# Designing a minibinder for a Catenovulum epimerase/dehydratase domain protein

A tyrosine stands out on a helix of the target, ringed by side chains from the helices and strands of a 93-residue minibinder. The target is an NAD-dependent epimerase/dehydratase domain-containing protein from Catenovulum, or possibly one domain of it.

Target sequence: MYSEQPTEHQTIFNVYTAMSCINALEENGITPESGDILVTGASGCVGRHAVHLLAELGYTVVAATEQINDITCLLALGAKKIVDNRMLDEPKNLLVKSRWSGVVDTISSRIFVGVCADTQL

Starting binder: SLYRRLREFRPEFRALNRELALISRNDPASRARAARIAEAVRRGGPPPPMIVLVRPDDDPDFLTVVVIRPDGSVEVQVQPVALIRRELRRLFQ

Computed backbone of the complex, before any changes:
């Protein structure tokens, strides 16, 4: 956001989207005491709101971004730690095992584009 | 200031999200899309941590949120963007 000027309506929609993700985590028993929450695409419009809102709710947030210029901003939004996506060889390494109590993944379209292109359903 | 206001509306956002999810489950297009995506996700890789995927296919007409649980179960929430935008306008007018 900090170099961007979205409309108020775009901001409200992006916050609704981030809230929907947080609601989904909480409906499935995730709480601030559950452990670290990873947010991928943290520099994006939805990702930034997810980092901010999770941090305000008391979650320990790890923000994944490939944009070095955004580290200061993400820490200011409340991220506890920043992870550089480029240090993760593949998206599946980010999601493997129980490193995280929960993940809000805002960059997963690559996975679902592949499935849709495969035309399996 | 806008952030502070939107934070104060969190209960309303949660209530709206729940209501639209219920309405959208009865929408044939949303329901068909959710079923297709859920089946594709179940065919995927090993059990992950609790994951919430946001707009996995980047379809502009739908907000799709996929919940993948550690036991491998999948829930897909699909909401028409037009409906979300209409209800948000009413909430913030």
């Amino acid at each position: 956001m900090y170099s961007e000027q979205p409309t108020e309506h775009q901001t409200i929609f992006n916050v609704y989207t981030a809230m929907s993700c947080i609601n989904a985590l909480e409906e499935n028993g995730i709480t601030p005491e559950s452990g670290d929450i990873l947010v991928t695409g943290a520099s994006g419009c939805v990702g930034r709101h997810a980092v901010h809102l999770l941090a305000e709710l008391g979650y320990t947030v790890v923000a994944a971004t490939e944009q070095i210029n955004d580290i200061t901003c993400l820490l200011a939004l409340g991220a506890k730690k920043i992870v550089d996506n480029r240090m993760l060889d593949e998206p599946k390494n980010l999601l493997v095992k129980s490193r995280w109590s929960g993940v809000v993944d805002t960059i997963s379209s690559r996975i679902f584009v592949g499935v849709c292109a495969d035309t399996q359903l | 200031s806008l952030y502070r206001r939107l934070r104060e509306f969190r209960p309303e956002f949660r209530a709206l999200n729940r209501e639209l999810a219920l309405i959208s489950r009865n929408d044939p297009a949303s329901r068909a899309r959710a079923a297709r995506i859920a089946e594709a996700v179940r065919r995927g890789g090993p059990p992950p941590p609790m994951i919430v995927l946001v707009r996995p296919d980047d379809d502009p007409d739908f907000l799709t949120v996929v919940v993948i649980r550690p036991d491998g179960s999948v829930e897909v929430q699909v909401q028409p963007v037009a409906l979300i935008r209409r209800e948000l306008r009413r909430l913030f007018q």

All structures and binding outcomes here are computed predictions, not measurements. Each round makes one mutation in the incumbent, the best design so far. Mutated residues belong to the binder, and the partners they touch belong to the target.

1. What does Arg7Leu do, given that Arg7 in the first helix forms a salt bridge with target Glu56? Computed binding holds steady, and the starting design stays. Leucine rests against target Leu53 and Glu56, so nonpolar contact may offset the lost charge pair.

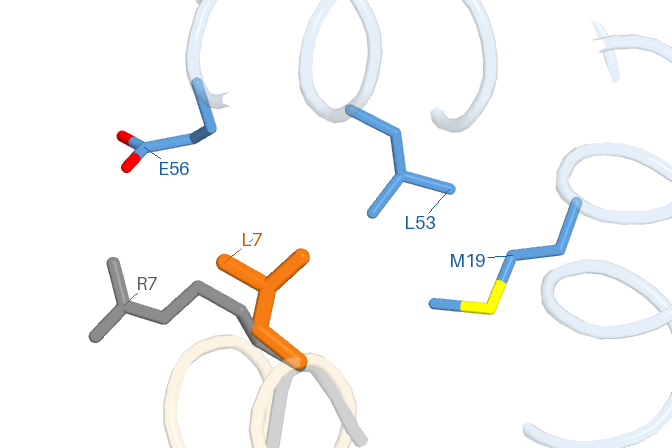
Arg7Leu, with the old side chain gray, the new one orange, and target Met19, Leu53 and Glu56 blue. Throughout, dashed lines are the polar contacts of just the one model drawn; the discussion ignores those that don't recur across predictions.

2. Loop residue Met50 lies against target Leu25, Asn28 and Ile30 and shares a backbone hydrogen bond with Val103. How does Met50Gly fare? Computed binding goes up, making this the incumbent. Glycine only grazes Gly102 and Val103, and the binder shifts. A smaller, more flexible residue may let the adjoining strand settle better.

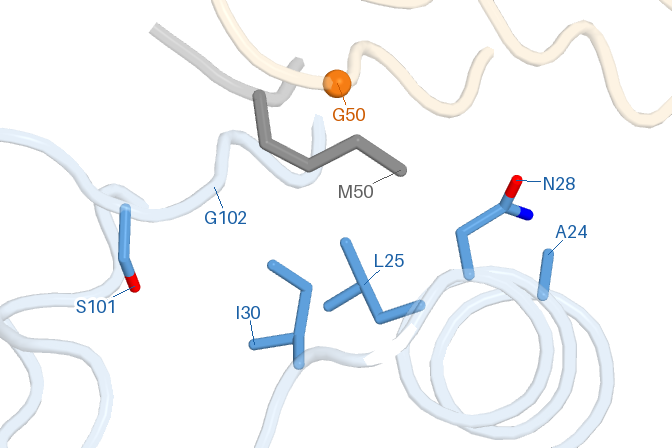
Met50Gly beside target Leu25, Asn28, Ile30 and Gly102.

3. Does Arg14Lys matter, where the first helix touches target Asn23 and forms a salt bridge with Glu26? The calculation is indifferent, so arginine remains. Lysine keeps both contacts in a shifted pose, suggesting that either positive side chain serves.

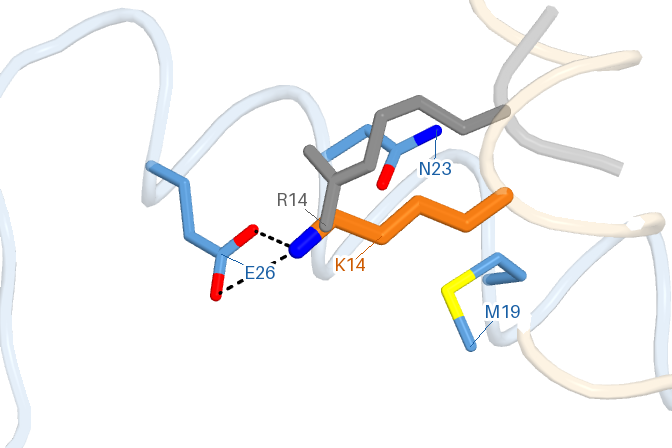
Arg14Lys near target Met19, Asn23 and Glu26.

4. With Gly50 scarcely reaching target Gly102 and Val103, what follows from Gly50Leu? It is predicted to destabilize the complex, and glycine stays. Leucine restores methionine's contacts with Leu25, Asn28, Ile30 and the Val103 backbone. Both large residues trail glycine, so bulk here probably holds the binder in a less favorable arrangement.

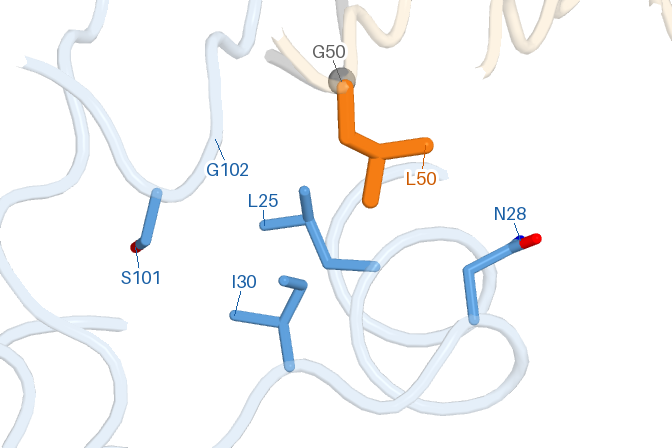
Gly50Leu beside target Leu25, Asn28 and Ile30.

5. Val66, on the second strand, leans on target Phe112. What comes of Val66Met? Predicted binding is about the same, and valine is retained. Methionine finds no lasting partner, which suggests that this contact contributes little.

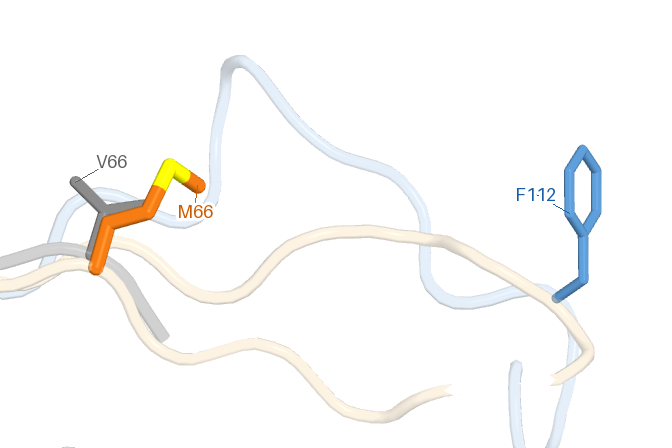
Val66Met with target Phe112.

6. The binder's Phe13, in the first helix, covers target Val15, Tyr16 and Met19. How is Phe13Lys received? Computed binding goes down, and the mutation is dropped. Lysine reaches Tyr16 and Met19 and hydrogen-bonds to Ser20, but the pose moves and binder Leu16 and Asn17 lose their packing against Tyr16. A charge may sit poorly on this largely nonpolar patch.

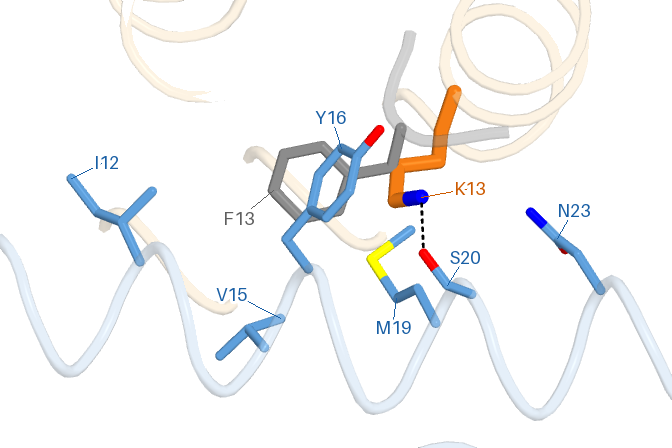
Phe13Lys facing target Val15, Tyr16, Met19 and Ser20.

7. What about Ile84Leu, where the third helix meets target Phe13 and Tyr16? The prediction hardly moves, leaving the incumbent in place. Leucine touches both rings despite a shift in pose, so either hydrophobic shape seems to fit.

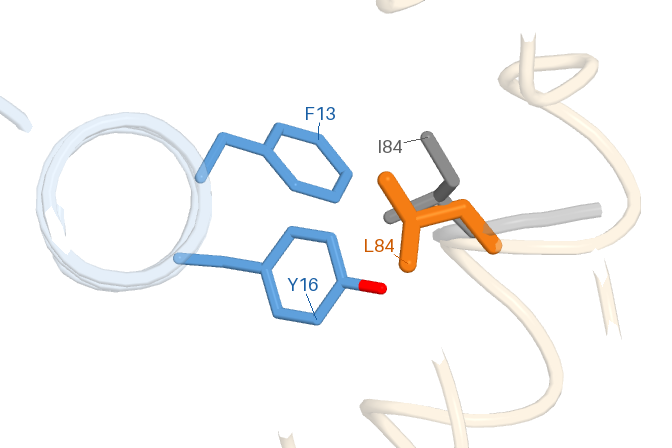
Ile84Leu against target Phe13 and Tyr16.

8. Asp58, on the first strand, has no consistent target contact. Does Asp58Val change anything? It is predicted to stabilize the complex and joins Met50Gly in the incumbent. Valine meets target Phe13, and as the binder repositions, its Pro56 reaches Thr17. The likely gain is nonpolar contact with a ring that suits a carboxylate poorly.

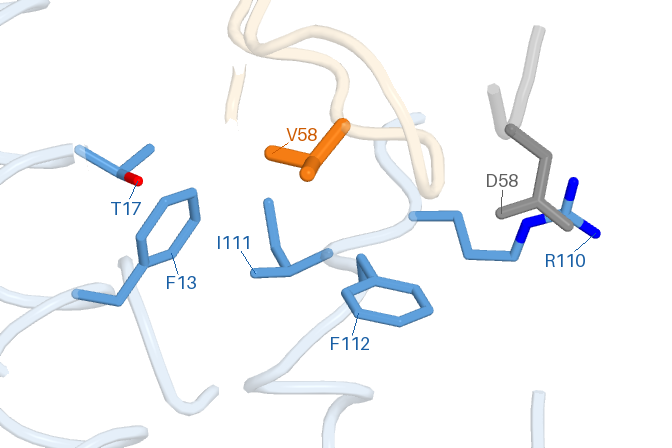
Asp58Val, with the old binder overlaid on the new pose, near target Phe13, Thr17 and Phe112.

9. Next door, Asp57 just brushes target Ser109. What does Asp57Leu bring? Computed binding is level, and aspartate stays. Leucine merely skims Ser108, apparently finding little nonpolar surface to cover.

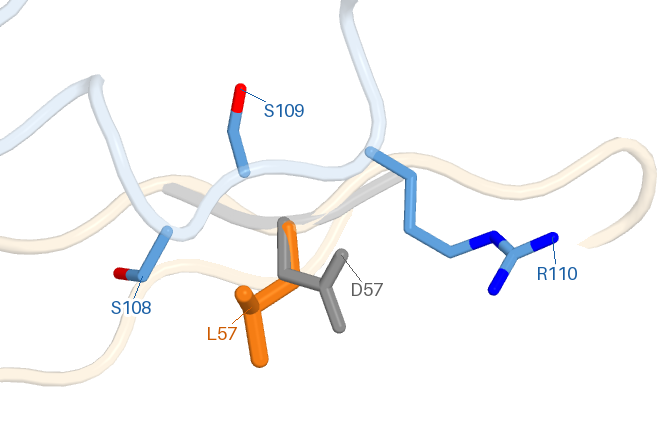
Asp57Leu near target Ser108, Ser109 and Arg110.

10. How does Ile51Leu affect a loop position that touches target Leu95, Ser101 and Val103? The calculation has no clear preference, so isoleucine remains. Leucine contacts Trp100 and Val103, plausibly an even trade.

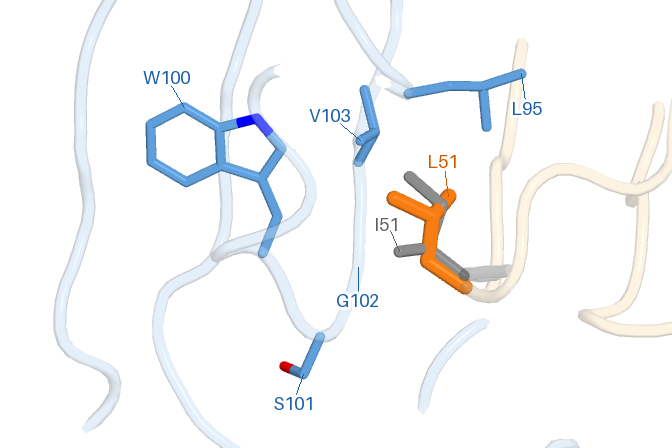
Ile51Leu among target Leu95, Trp100, Ser101 and Val103.

11. Leu20, in the first helix, makes only glancing contact with target Tyr16. What happens with Leu20Glu? The calculation disfavors it, and leucine is kept. Glutamate has no steady partner, while contacts elsewhere come and go. An unpaired charge near the interface may be costly, though the contacts do not settle the cause.

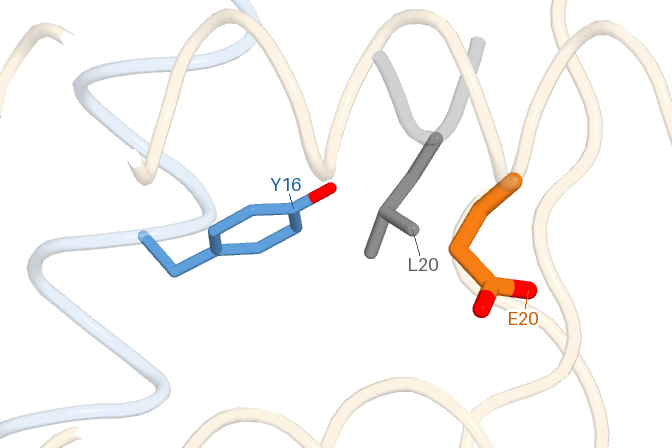
Leu20Glu with target Tyr16.

12. Back at Ile51, still against target Leu95, Ser101 and Val103, what does Ile51Pro do? Predicted binding is much the same, and the incumbent stands. Proline lies along the target from Trp100 to Val103, so this loop appears to accept several nonpolar shapes.

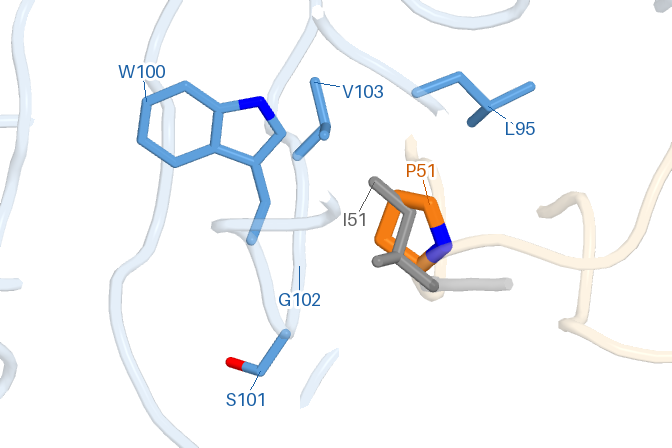
Ile51Pro alongside target Trp100, Ser101, Gly102 and Val103.

13. Leu63, on the second strand, presses on target Tyr16 and Thr17. Where does Leu63Pro lead? Computed binding falls sharply, and leucine stays. Proline holds no target contact, and the pose changes. It removes packing at the tyrosine and, lacking a backbone amide hydrogen, may also disrupt the binder's sheet.

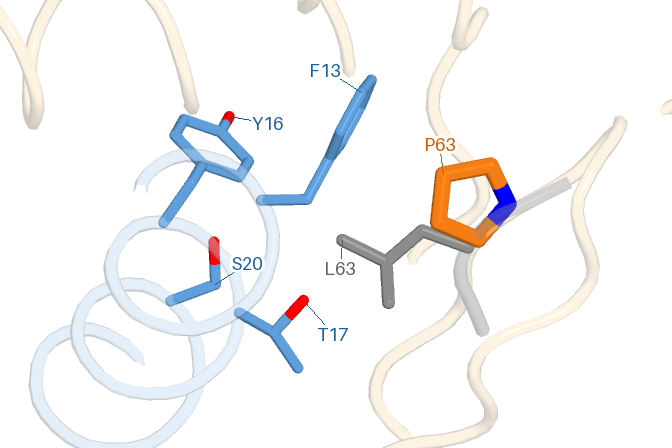
Leu63Pro near target Phe13, Tyr16, Thr17 and Ser20.

14. The binder's Phe13 now spans target Ile12, Val15, Tyr16 and Met19. What results from Phe13Asn? The calculation rates the two about equally, so phenylalanine remains. Asparagine makes no lasting contact, which leaves the tie unexplained. It does hint that lysine's penalty in round 6 comes from its charge or length more than from losing the ring.

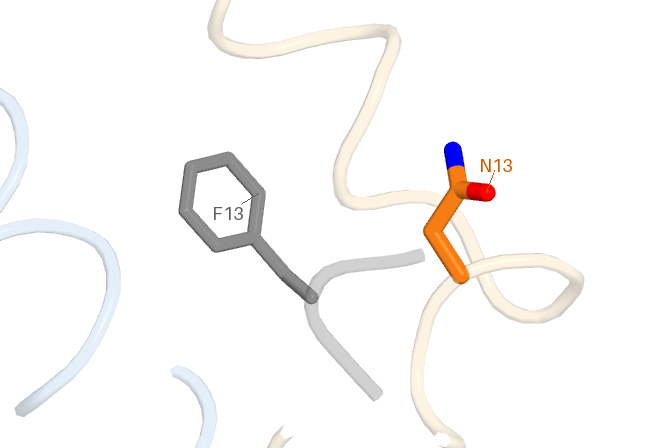
Phe13Asn, with the old binder overlaid on the new pose and no target residue near enough to draw.

15. On the third strand, Glu75 sits near another negative charge, target Glu27. Does Glu75Thr make a difference? Computed binding is essentially unchanged, and the mutation is set aside. Threonine has no steady partner, and binder Gln77 loses its hydrogen bond to Glu27, perhaps cancelling any relief from repulsion.

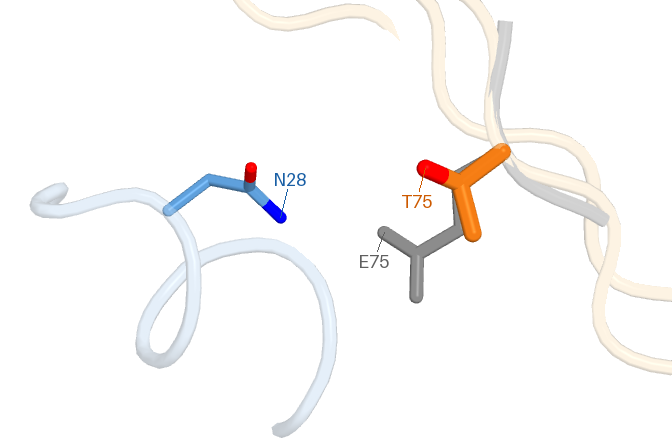
Glu75Thr with target Asn28.

16. Val58 rests on target Phe13, so how does Val58Leu compare? The two come out alike in the calculation, and valine carries on. Leucine touches the same ring, suggesting that nonpolar character matters more here than exact size.

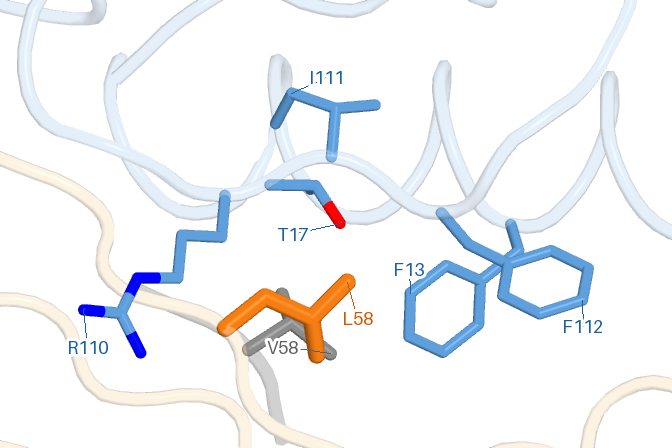
Val58Leu near target Phe13, Thr17 and Phe112.

17. Val65, on the second strand, lightly touches target Ser20 and Ala24. What is the effect of Val65Arg? It is predicted to destabilize the complex severely and is discarded. Arginine presses against Ser20, the binder moves, and its Asn17 loses hydrogen bonds to Ser20 and Asn23. The space is probably too tight for a long, charged side chain.

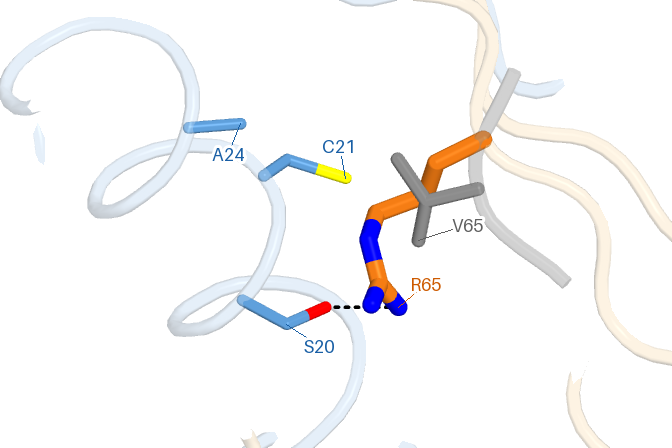
Val65Arg facing target Ser20, Cys21 and Ala24.

18. Val52, on the first strand, contacts target Leu25, Asn28 and Ile30 and pairs with the backbone of Ser101 and Val103. How does Val52Pro turn out? Computed binding stays about even, and valine is kept. Proline retains Leu25, Ile30 and the Val103 bond, but cannot donate a hydrogen bond to Ser101. New packing of binder Arg55 against Asp105 may compensate.

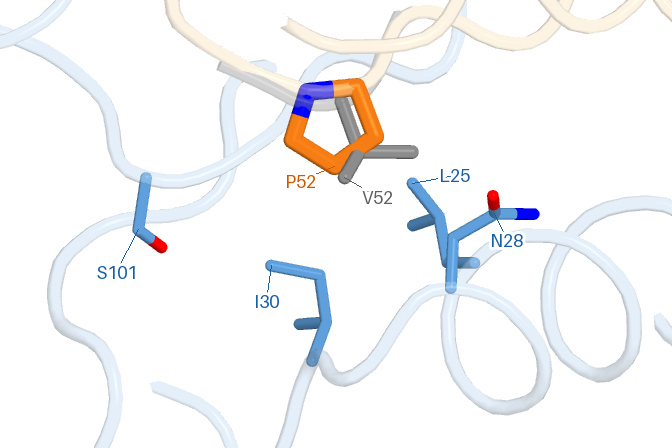
Val52Pro beside target Leu25, Asn28, Ile30 and Ser101.

The best design carries Met50Gly and Asp58Val. Its interface is modelled with confidence, and its predicted binding is far better than that of the start.

Final binder: SLYRRLREFRPEFRALNRELALISRNDPASRARAARIAEAVRRGGPPPPGIVLVRPDVDPDFLTVVVIRPDGSVEVQVQPVALIRRELRRLFQ

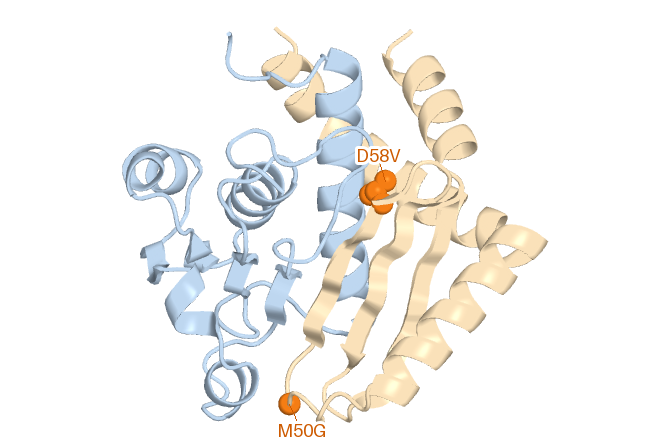
The final complex, with the target pale blue, the binder pale orange, and the Met50Gly and Asp58Val changes as orange spheres.

The predictions favor a binder that surrounds the target's Ile12, Phe13 and Tyr16 with nonpolar side chains. Binder Leu63, Ile84 and Leu88 do this, helped by valine or leucine at position 58, while Asn17 and Gln79 hydrogen-bond to the tyrosine. The first strand also pairs with the target backbone. In the final design, binder Val52 takes the patch that Met50 originally fills and Val54 bonds to Val103 and Asp105, a slide that may explain why glycine is preferred at position 50.

Binder positions 7, 14, 51, 52, 57, 66 and 75 tolerate the substitutions tried. The calculations disfavor bulk at position 50, lysine at 13 and glutamate at 20, and most strongly proline at 63 and arginine at 65, where the second strand faces the target helix.